# Mutating a nanobody against the Weissella Veg protein

Target, Veg protein from Weissella (possibly a single domain of it): MPLELNEIKQQLDDHLGQQITLVTHESRHRTIEHQAIVRETFPAVFVLDLEQTGHEFDRASFSYTDILTENIEITFS

Starting nanobody (VHH): QVQLQESGGGLVQAGGSLTLSCAVSGLISSRYPMGWFRQAPGKEREFVAAINPSGDSTYYTDSVKGRFTISRDNAKNTVFLQMNSLKPEDTAVYYCAANKKLTGRLDNTNPDDYYWGQGTQVTVSS

The predicted pose of the binder on its target:
Amino acid sequence: MPLELNEIKQQLDDHLGQQITLVTHESRHRTIEHQAIVRETFPAVFVLDLEQTGHEFDRASFSYTDILTENIEITFS
Amino acid sequence: QVQLQESGGGLVQAGGSLTLSCAVSGLISSRYPMGWFRQAPGKEREFVAAINPSGDSTYYTDSVKGRFTISRDNAKNTVFLQMNSLKPEDTAVYYCAANKKLTGRLDNTNPDDYYWGQGTQVTVSS
């Protein structure tokens, strides 16, 4: 049984500024693991800073629905 | 370092009761769904119960519903499993677990998604 979107947001709120592991699915057969920092949470979306080569960060946003549909996966440290 | 330390296991007669405790350090347990799993000899580890971060939602495997109660004391960073009406088939090593995967589900059975305790033995004699 999936949790409500508010509960997903609350867990991200509790991890603001923390490093997390993000897995994205670029295609049916291709997944990419990123190190990221939880930057901001908004009512419908959240923002991560994704670590890139050389310790640069790219900012990306996702909906909480992306967690429910498993389009992305987040693992807390 | 995340550490989960179970206690309260032991030998108990069928029909008896036991309370397991899990002391959590190295993380703020109130930020994580928490759970109990068990592993009987010769069996795979199986999900028993889970509780959401606030403590107001719980989920149980069918074989323990009505007999076991998961709870948490977030001020003490501790999780509990009250086990009543124990049966010989409840005999297992019981593990406390912290769900580190943000899936939005209490019924997550994937062992790779958890921090694990060392386990405490519960033996129910007939």

The site combines a helical stretch of the target, including Glu7, Gln11, Asp14 and His15, with its strand from Glu73 to Thr75 and the loop that follows. At the start, the nanobody's CDR1 and CDR2 loops meet the helical stretch. In CDR3, Lys100, Leu102 and Gly104 make backbone hydrogen bonds to target Phe76, Ile74 and Leu3, respectively, and the Leu102 side chain nestles among target Ile8, Gln11, Leu12, Ile67, Ile74 and Phe76.

Residues belong to the nanobody unless identified as the target's, and numbering is sequential along each chain, without an antibody scheme. All structures and binding effects here are predicted by computer, and none is measured at the bench.

## 1. p.Thr103Ile + p.Gly104Leu + p.Tyr115Phe

What happens when CDR3 becomes more hydrophobic?

Result: Computed binding goes down sharply. Originally, Gly104 bonds to the backbone of target Leu3, while Thr103 and Tyr115 only graze the target. The mutant cannot be placed reliably, so its contacts are unknown. The starting design remains the current lead.

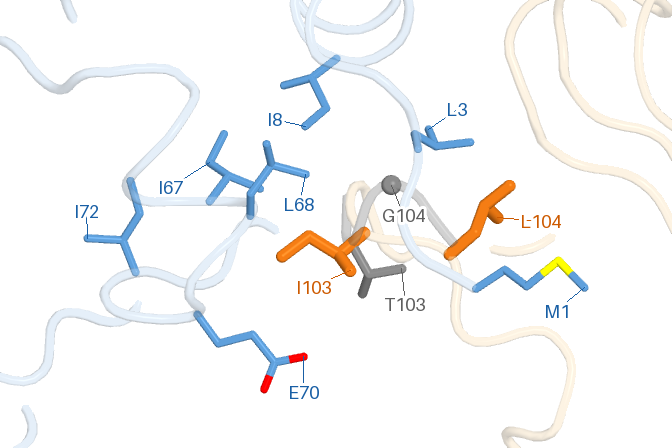
Close-up of p.Thr103Ile + p.Gly104Leu, with old side chains gray, new ones orange and target residues, including Leu3, Ile67 and Leu68, blue. In every panel, a dashed line is a polar contact in that particular model; the text follows the consensus of the predictions, so the two can differ.

## 2. p.Lys101Tyr + p.Asp107Pro + p.Tyr115Gln

How does CDR3 respond to trading two charges and a ring for tyrosine, proline and glutamine?

Result: Predicted affinity decreases greatly. Lys101 forms a salt bridge with target Glu73 that neutral tyrosine cannot reproduce, whereas Asp107 and Tyr115 make only glancing contact. Losing that charge pair may contribute, but there is no dependable model of the mutant complex to check.

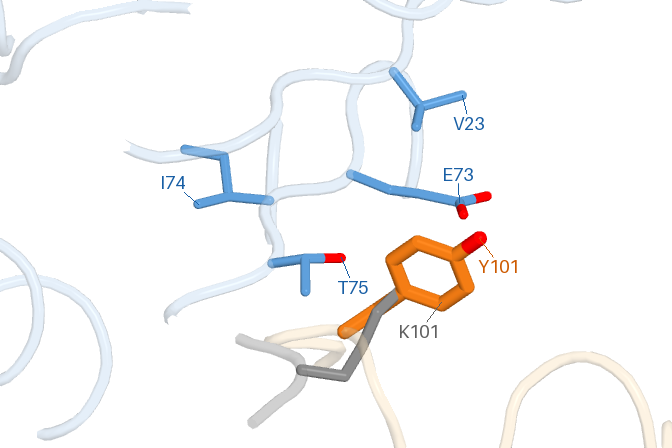
p.Lys101Tyr beside target Glu73, Ile74 and Thr75.

## 3. p.Ser57Thr + p.Thr109Glu + p.Asp112Asn

What comes of changing three residues that have no steady contact with the target?

Result: The modelled interface improves, and this mutant becomes the current lead. Thr57, with its extra methyl group, brushes target Met1, while Glu109 and Asn112 still make no lasting contact. Tyr32 even loses its hydrogen bond to target His15. The contacts do not explain the gain.

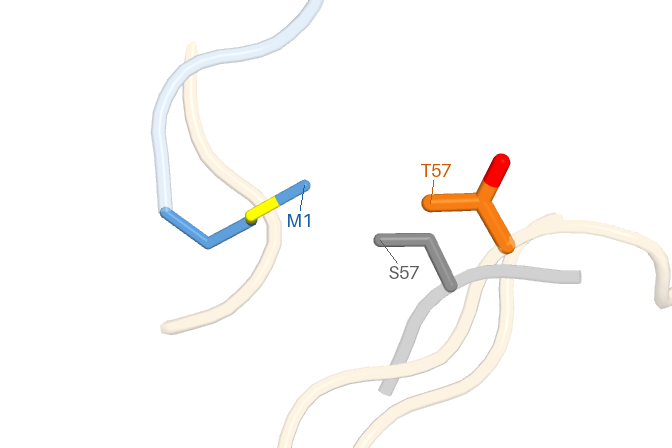
p.Ser57Thr near target Met1.

## 4. p.Tyr32Gly + p.Pro33Val + p.Thr57Asn

What if CDR1 exchanges two rings for glycine and valine, and position 57 takes an amide?

Result: Computed binding goes down steeply. In the current lead, Tyr32 rests against target Phe76 and bonds to the backbone of target Ser77, while Pro33 lies on target Gln11. Their replacements hardly reach the target, and Asn57 has no steady partner. CDR2 gains contacts, but Lys100 and Lys101 lose their packing against the target strand. The rings may help seat the nanobody.

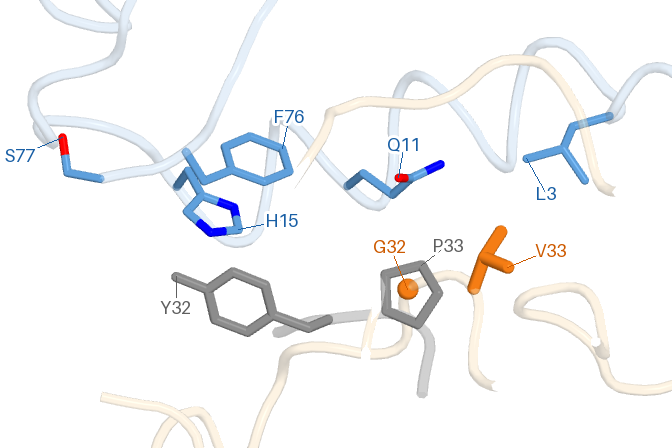
p.Tyr32Gly + p.Pro33Val with target Gln11, His15, Phe76 and Ser77.

## 5. p.Tyr59Asp + p.Lys100Asn + p.Arg105Ser

How do short polar side chains fare in place of three long ones?

Result: The modelled interface deteriorates badly. Tyr59 and Arg105 lean on the target's N-terminus, and neither replacement holds on there. Asn100 keeps the backbone bond to target Phe76 but loses lysine's packing against target Thr75. Shorter reach is a plausible cause at all three positions.

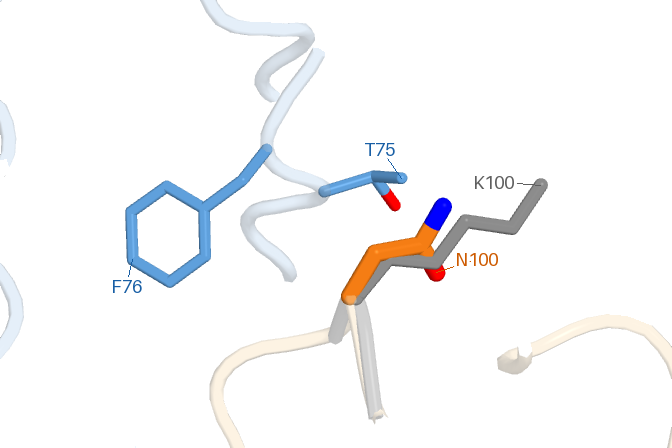
p.Lys100Asn beside target Thr75 and Phe76.

## 6. p.Leu102Ile + p.Gly104Met + p.Leu106Thr

What follows from redistributing hydrophobic bulk along CDR3?

Result: Predicted affinity decreases. Ile102, branched closer to its backbone than leucine, retains the bond to target Ile74 but no longer packs against target Gln11 or Leu12. Met104 meets target Pro2, Leu3 and Leu68, yet loses glycine's backbone bond, and Thr106 gives up leucine's backbone bond to target Met1. The nanobody shifts, rearranging its CDR1 contacts. The new packing apparently cannot repay these losses.

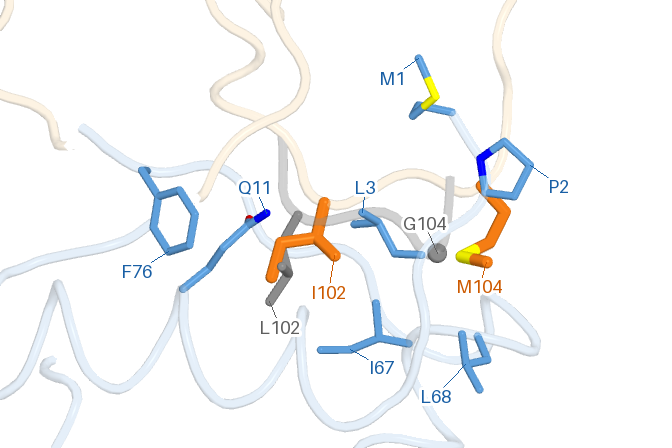
p.Leu102Ile + p.Gly104Met among target Leu3, Gln11, Ile67, Leu68 and Phe76.

## 7. p.Asn52Ser + p.Gly104Ile + p.Arg105Tyr

What do a branched and an aromatic residue do in CDR3, alongside a serine in CDR2?

Result: There is a large decrease in predicted affinity. Ser52 preserves a hydrogen bond to target Glu7. Ile104 keeps its backbone bond and adds packing against target Pro2, Ile8 and Leu68, but Tyr105 largely loses arginine's hold on the target's N-terminus. With hydrogen bonds also gained elsewhere, the contacts leave the size of the drop unexplained.

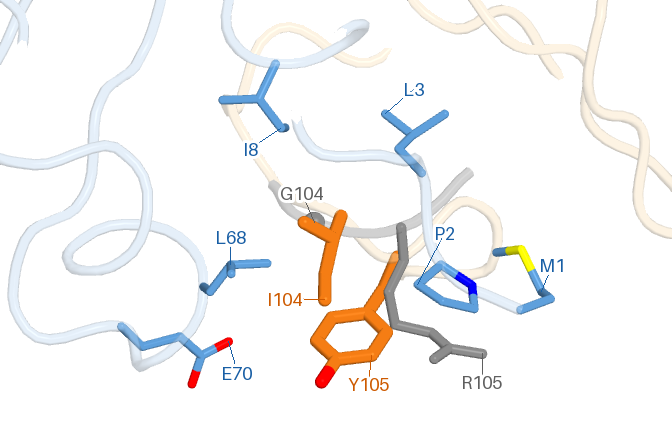
p.Gly104Ile + p.Arg105Tyr with target Met1, Pro2, Ile8 and Leu68.

## 8. p.Tyr32Ile + p.Pro33Leu + p.Gly104Ser

How do aliphatic side chains in CDR1 combine with a serine at 104?

Result: Computed binding goes down markedly. Ile32 only skims target Phe76, and Leu33 loses proline's contact with target Gln11. Ser104 adds packing against target Ile67 and Leu68, and Ile28 and Ser29 find partners, but Lys100 and Lys101 again lose their strand packing. This suggests that hydrophobicity alone cannot substitute for the shapes of tyrosine and proline.

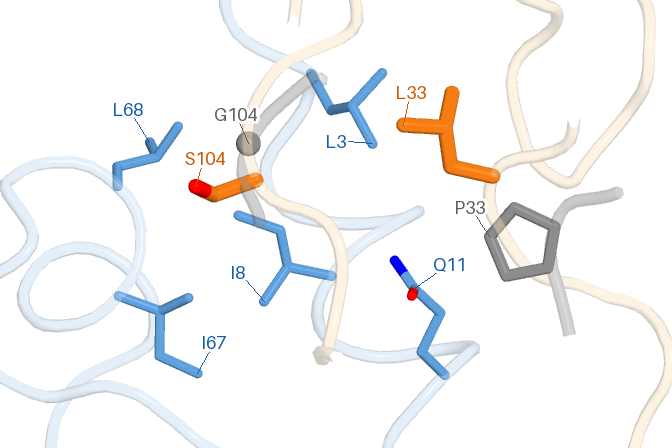
p.Gly104Ser + p.Pro33Leu with target Leu3, Gln11, Ile67 and Leu68.

## 9. p.Arg31Ala + p.Pro53Ser + p.Asn99Asp

What is the effect of trimming an arginine, replacing a proline and adding an acid?

Result: Predicted affinity increases, making this mutant the current lead. Ala31 still touches target Asp14. Whereas Pro53 lies against target Gln11, Ser53 hydrogen-bonds to target Glu7 through both backbone and side chain, and Asn52 loses its own bond there. Proline has neither the amide hydrogen nor the hydroxyl for this. Tyr32 regains target His15, Arg105 meets target Glu4, and position 99 remains without steady contact. Ser53 is a plausible contributor, though its effect is not isolated.

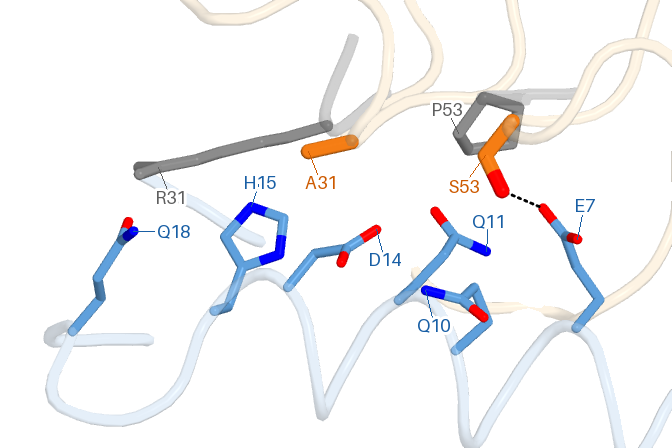
p.Pro53Ser + p.Arg31Ala along target Glu7, Gln11, Asp14 and His15.

## 10. p.Thr57Lys + p.Thr103His + p.Tyr115Phe

What happens when two threonines grow larger and a tyrosine sheds its hydroxyl?

Result: The modelled interface deteriorates considerably. Thr57 rests on target Leu3; Lys57 instead reaches target Met1 and forms a salt bridge with target Glu4. Arg105 loses its bridge to that same glutamate, so the new pair may merely displace an existing one. Phe115 touches target Ser77 but lacks the hydroxyl to bond to its backbone. Position 103 stays marginal.

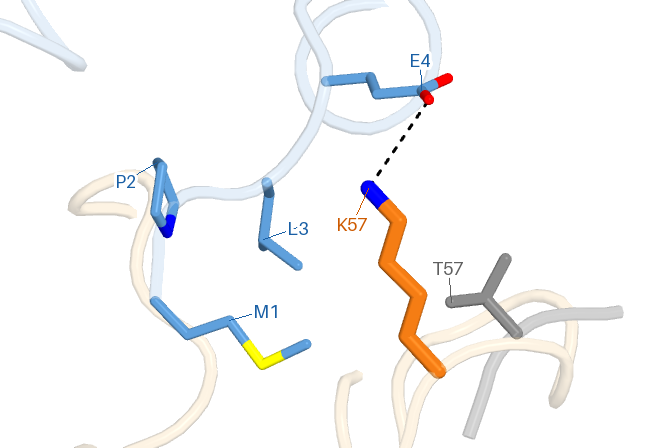
p.Thr57Lys near target Met1, Leu3 and Glu4.

## 11. p.Ala31Arg + p.Thr57Ser + p.Gly104Leu

How does leucine at 104 fare with positions 31 and 57 restored to their starting residues?

Result: Computed binding goes down a long way, and no trustworthy bound arrangement emerges. In the current lead, Ala31 contacts target Asp14, Thr57 contacts target Leu3, and Gly104 lies lightly against target Glu4, Glu7 and Ile8. Leucine may disturb a loop shape that flexible glycine allows.

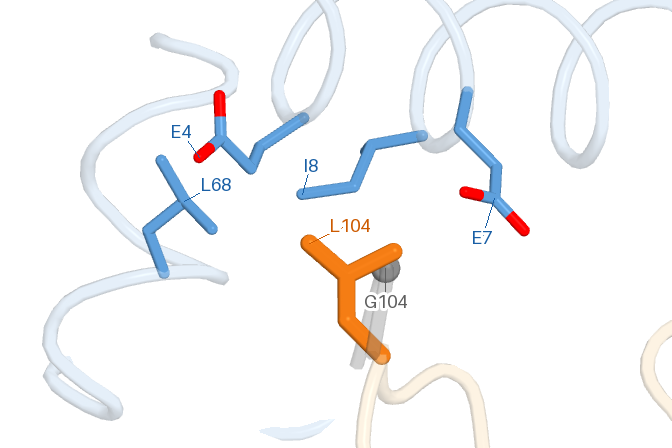
p.Gly104Leu among target Glu4, Glu7, Ile8 and Leu68.

## 12. p.Tyr32Asn + p.Ser53Ala + p.Thr57Val

What if three hydroxyl-bearing residues are replaced together?

Result: Predicted affinity decreases sharply. Asn32 scarcely reaches target His15 and Phe76, losing tyrosine's packing and hydrogen bonds. Ala53 no longer bonds to target Glu7, Val57 leaves target Leu3, and the Arg105 salt bridge disappears. New hydrogen bonds from Asn52 and Tyr115 seem insufficient to compensate.

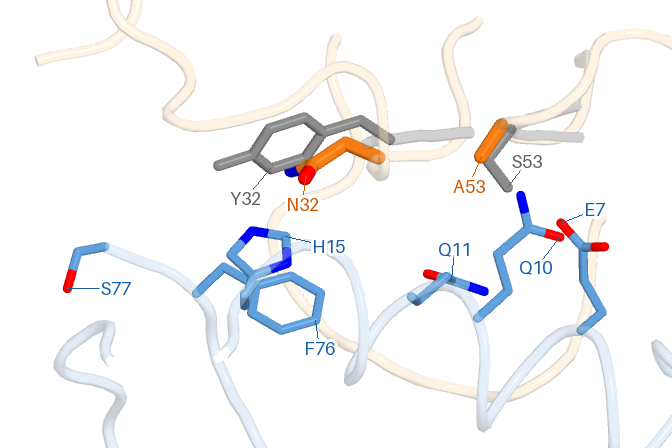
p.Tyr32Asn + p.Ser53Ala with target Glu7, His15, Phe76 and Ser77.

## 13. p.Ser30Leu + p.Lys100Met + p.Gly104Asp

What do two hydrophobic residues and an acid at 104 bring?

Result: Computed binding goes down heavily, and the mutant's placement is uncertain. Ser30 only grazes target Asp14, and methionine could in principle mimic the packing of Lys100 against target Thr75. Asp104 puts negative charge where glycine lies near target Glu4 and Glu7, so repulsion may add to any cost of losing glycine.

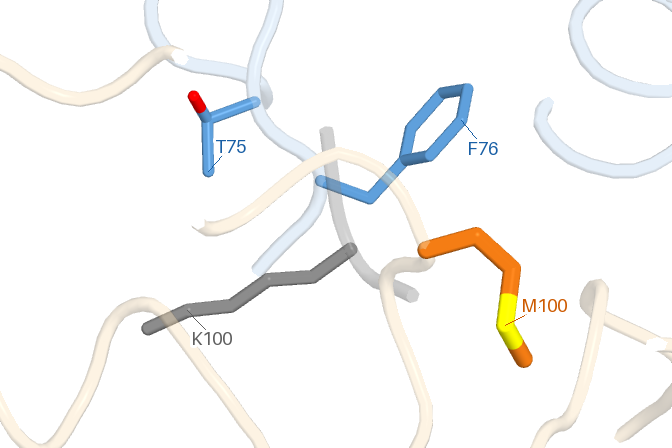
p.Lys100Met beside target Thr75 and Phe76, with the mutant overlaid on the earlier design's pose.

## 14. p.Lys100Arg + p.Gly104Ile + p.Arg105Ser

How does CDR3 behave with arginine at 100, isoleucine at 104 and serine at 105?

Result: The modelled interface deteriorates severely. Arg100 preserves lysine's contacts, but Ile104 drifts from target Glu4, Glu7 and Ile8, and Ser105 cannot maintain the salt bridge to target Glu4. Ser53 also loses its backbone bond to target Glu7. The damage appears concentrated on the helical side of the site.

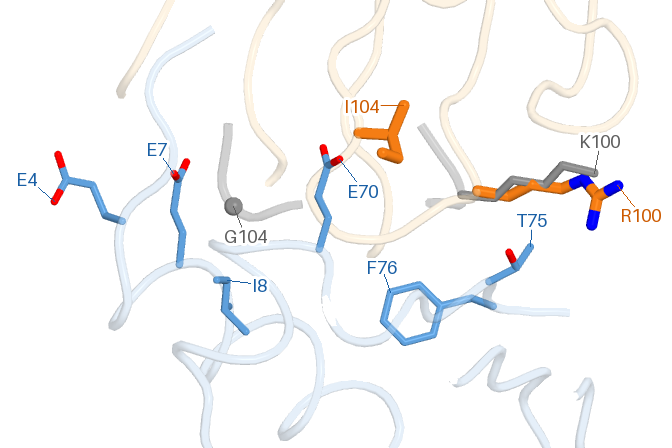
p.Lys100Arg + p.Gly104Ile with target Glu4, Glu7, Thr75 and Phe76.

## 15. p.Ala31Thr + p.Leu102Trp + p.Arg105Trp

What comes of two tryptophans in CDR3 and a threonine in CDR1?

Result: Predicted affinity decreases drastically, with no reliable complex to inspect. Leu102 already fits a largely hydrophobic pocket, where tryptophan may be too bulky. Trp105 removes the charge that pairs with target Glu4. Whether Thr31 keeps alanine's contact with target Asp14 is unknown.

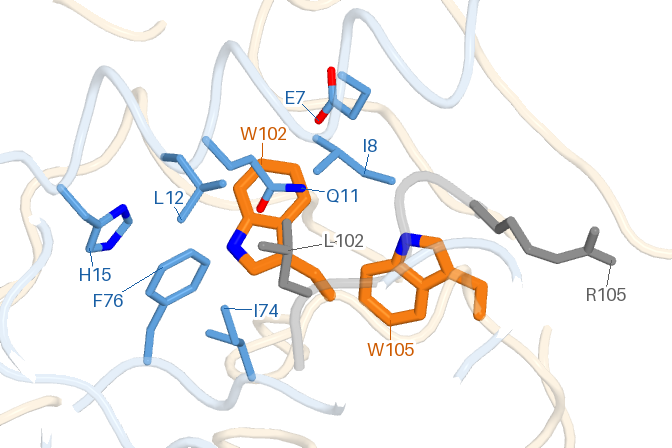
p.Leu102Trp + p.Arg105Trp with target Ile8, Leu12, Ile74 and Phe76, the mutant overlaid on the earlier design's pose.

## 16. p.Ser53Gly + p.Lys100Arg + p.Gly104Ala

What do three chemically modest substitutions add up to?

Result: Computed binding goes down substantially. Arg100 adds a hydrogen bond to the backbone of target Phe76, and Ala104 meets target Leu68, but Gly53 loses serine's bonds to target Glu7. The nanobody shifts, and Tyr32 leaves target His15 and Phe76 for target Gln11. This rearrangement probably outweighs the local gains.

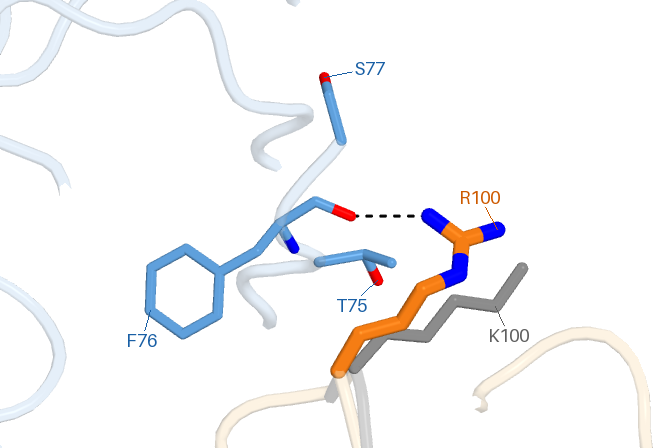
p.Lys100Arg beside target Thr75, Phe76 and Ser77.

## 17. p.Ala31Arg + p.Thr57Ser + p.Asn112Asp

What happens when three positions return to their starting residues?

Result: Predicted affinity is essentially unchanged, and the current lead stays. Arg31 adds a bond to the backbone of target Asp14 and packing against target His15, Ser57 loses target Leu3, and position 112 still has no steady partner. These effects may be small or may cancel. Mutant 11 shares the first two mutations, which points to p.Gly104Leu as the likely cause of its decline.

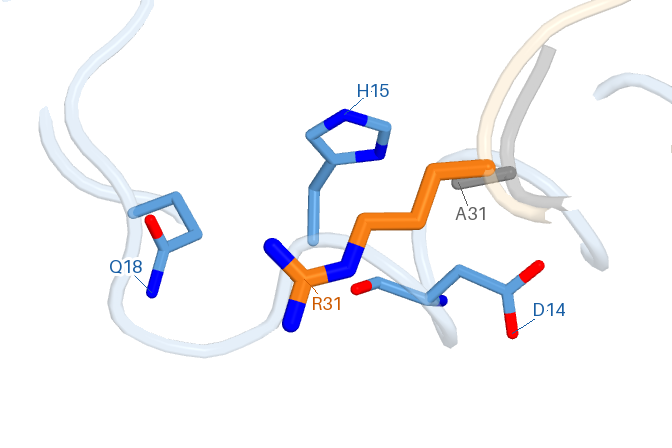
p.Ala31Arg near target Asp14, His15 and Gln18.

## The overall best and what this target wants

Mutant 9 is the best design, with a confidently modelled interface and predicted binding far above the start. It carries p.Ser57Thr + p.Thr109Glu + p.Asp112Asn from mutant 3, together with p.Arg31Ala + p.Pro53Ser + p.Asn99Asp.

Final sequence: QVQLQESGGGLVQAGGSLTLSCAVSGLISSAYPMGWFRQAPGKEREFVAAINSSGDTTYYTDSVKGRFTISRDNAKNTVFLQMNSLKPEDTAVYYCAADKKLTGRLDNENPNDYYWGQGTQVTVSS

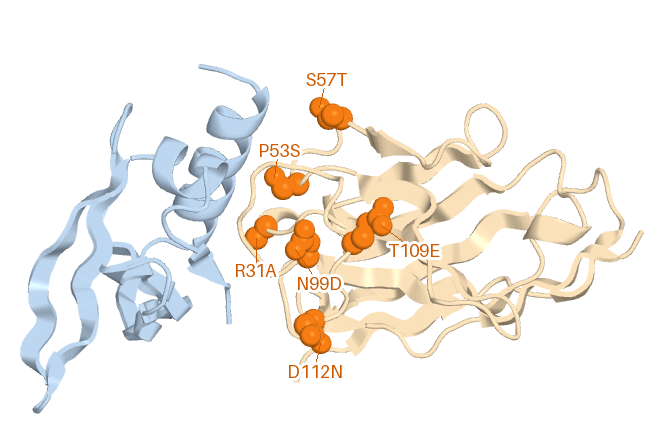
The whole final complex, with the target pale blue, the nanobody pale orange and side chains that differ from the start as orange spheres.

Because mutations always come in groups, preferences at single positions are inferences. The predictions favor a CDR3 that pairs its backbone with target Ile74 and Phe76 and places leucine at 102 in the hydrophobic pocket. Long, basic side chains suit the surrounding positions: Lys100 lies along target Thr75, Lys101 pairs with target Glu73, and Arg105 with target Glu4.

Around this core, they favor tyrosine at 32 against target His15 and Phe76, proline at 33 against target Gln11, a small hydrogen-bond donor at 53 for target Glu7, and tyrosine at 115 for the backbone of target Ser77. Position 31 appears to accept alanine or arginine, and 57 threonine or serine.

The predictions argue against reshaping Leu102, removing the CDR1 rings, or disrupting the salt bridges. Most consistently, they favor glycine at 104: every mutant that replaces it has lower computed binding, even when the new side chain adds contacts.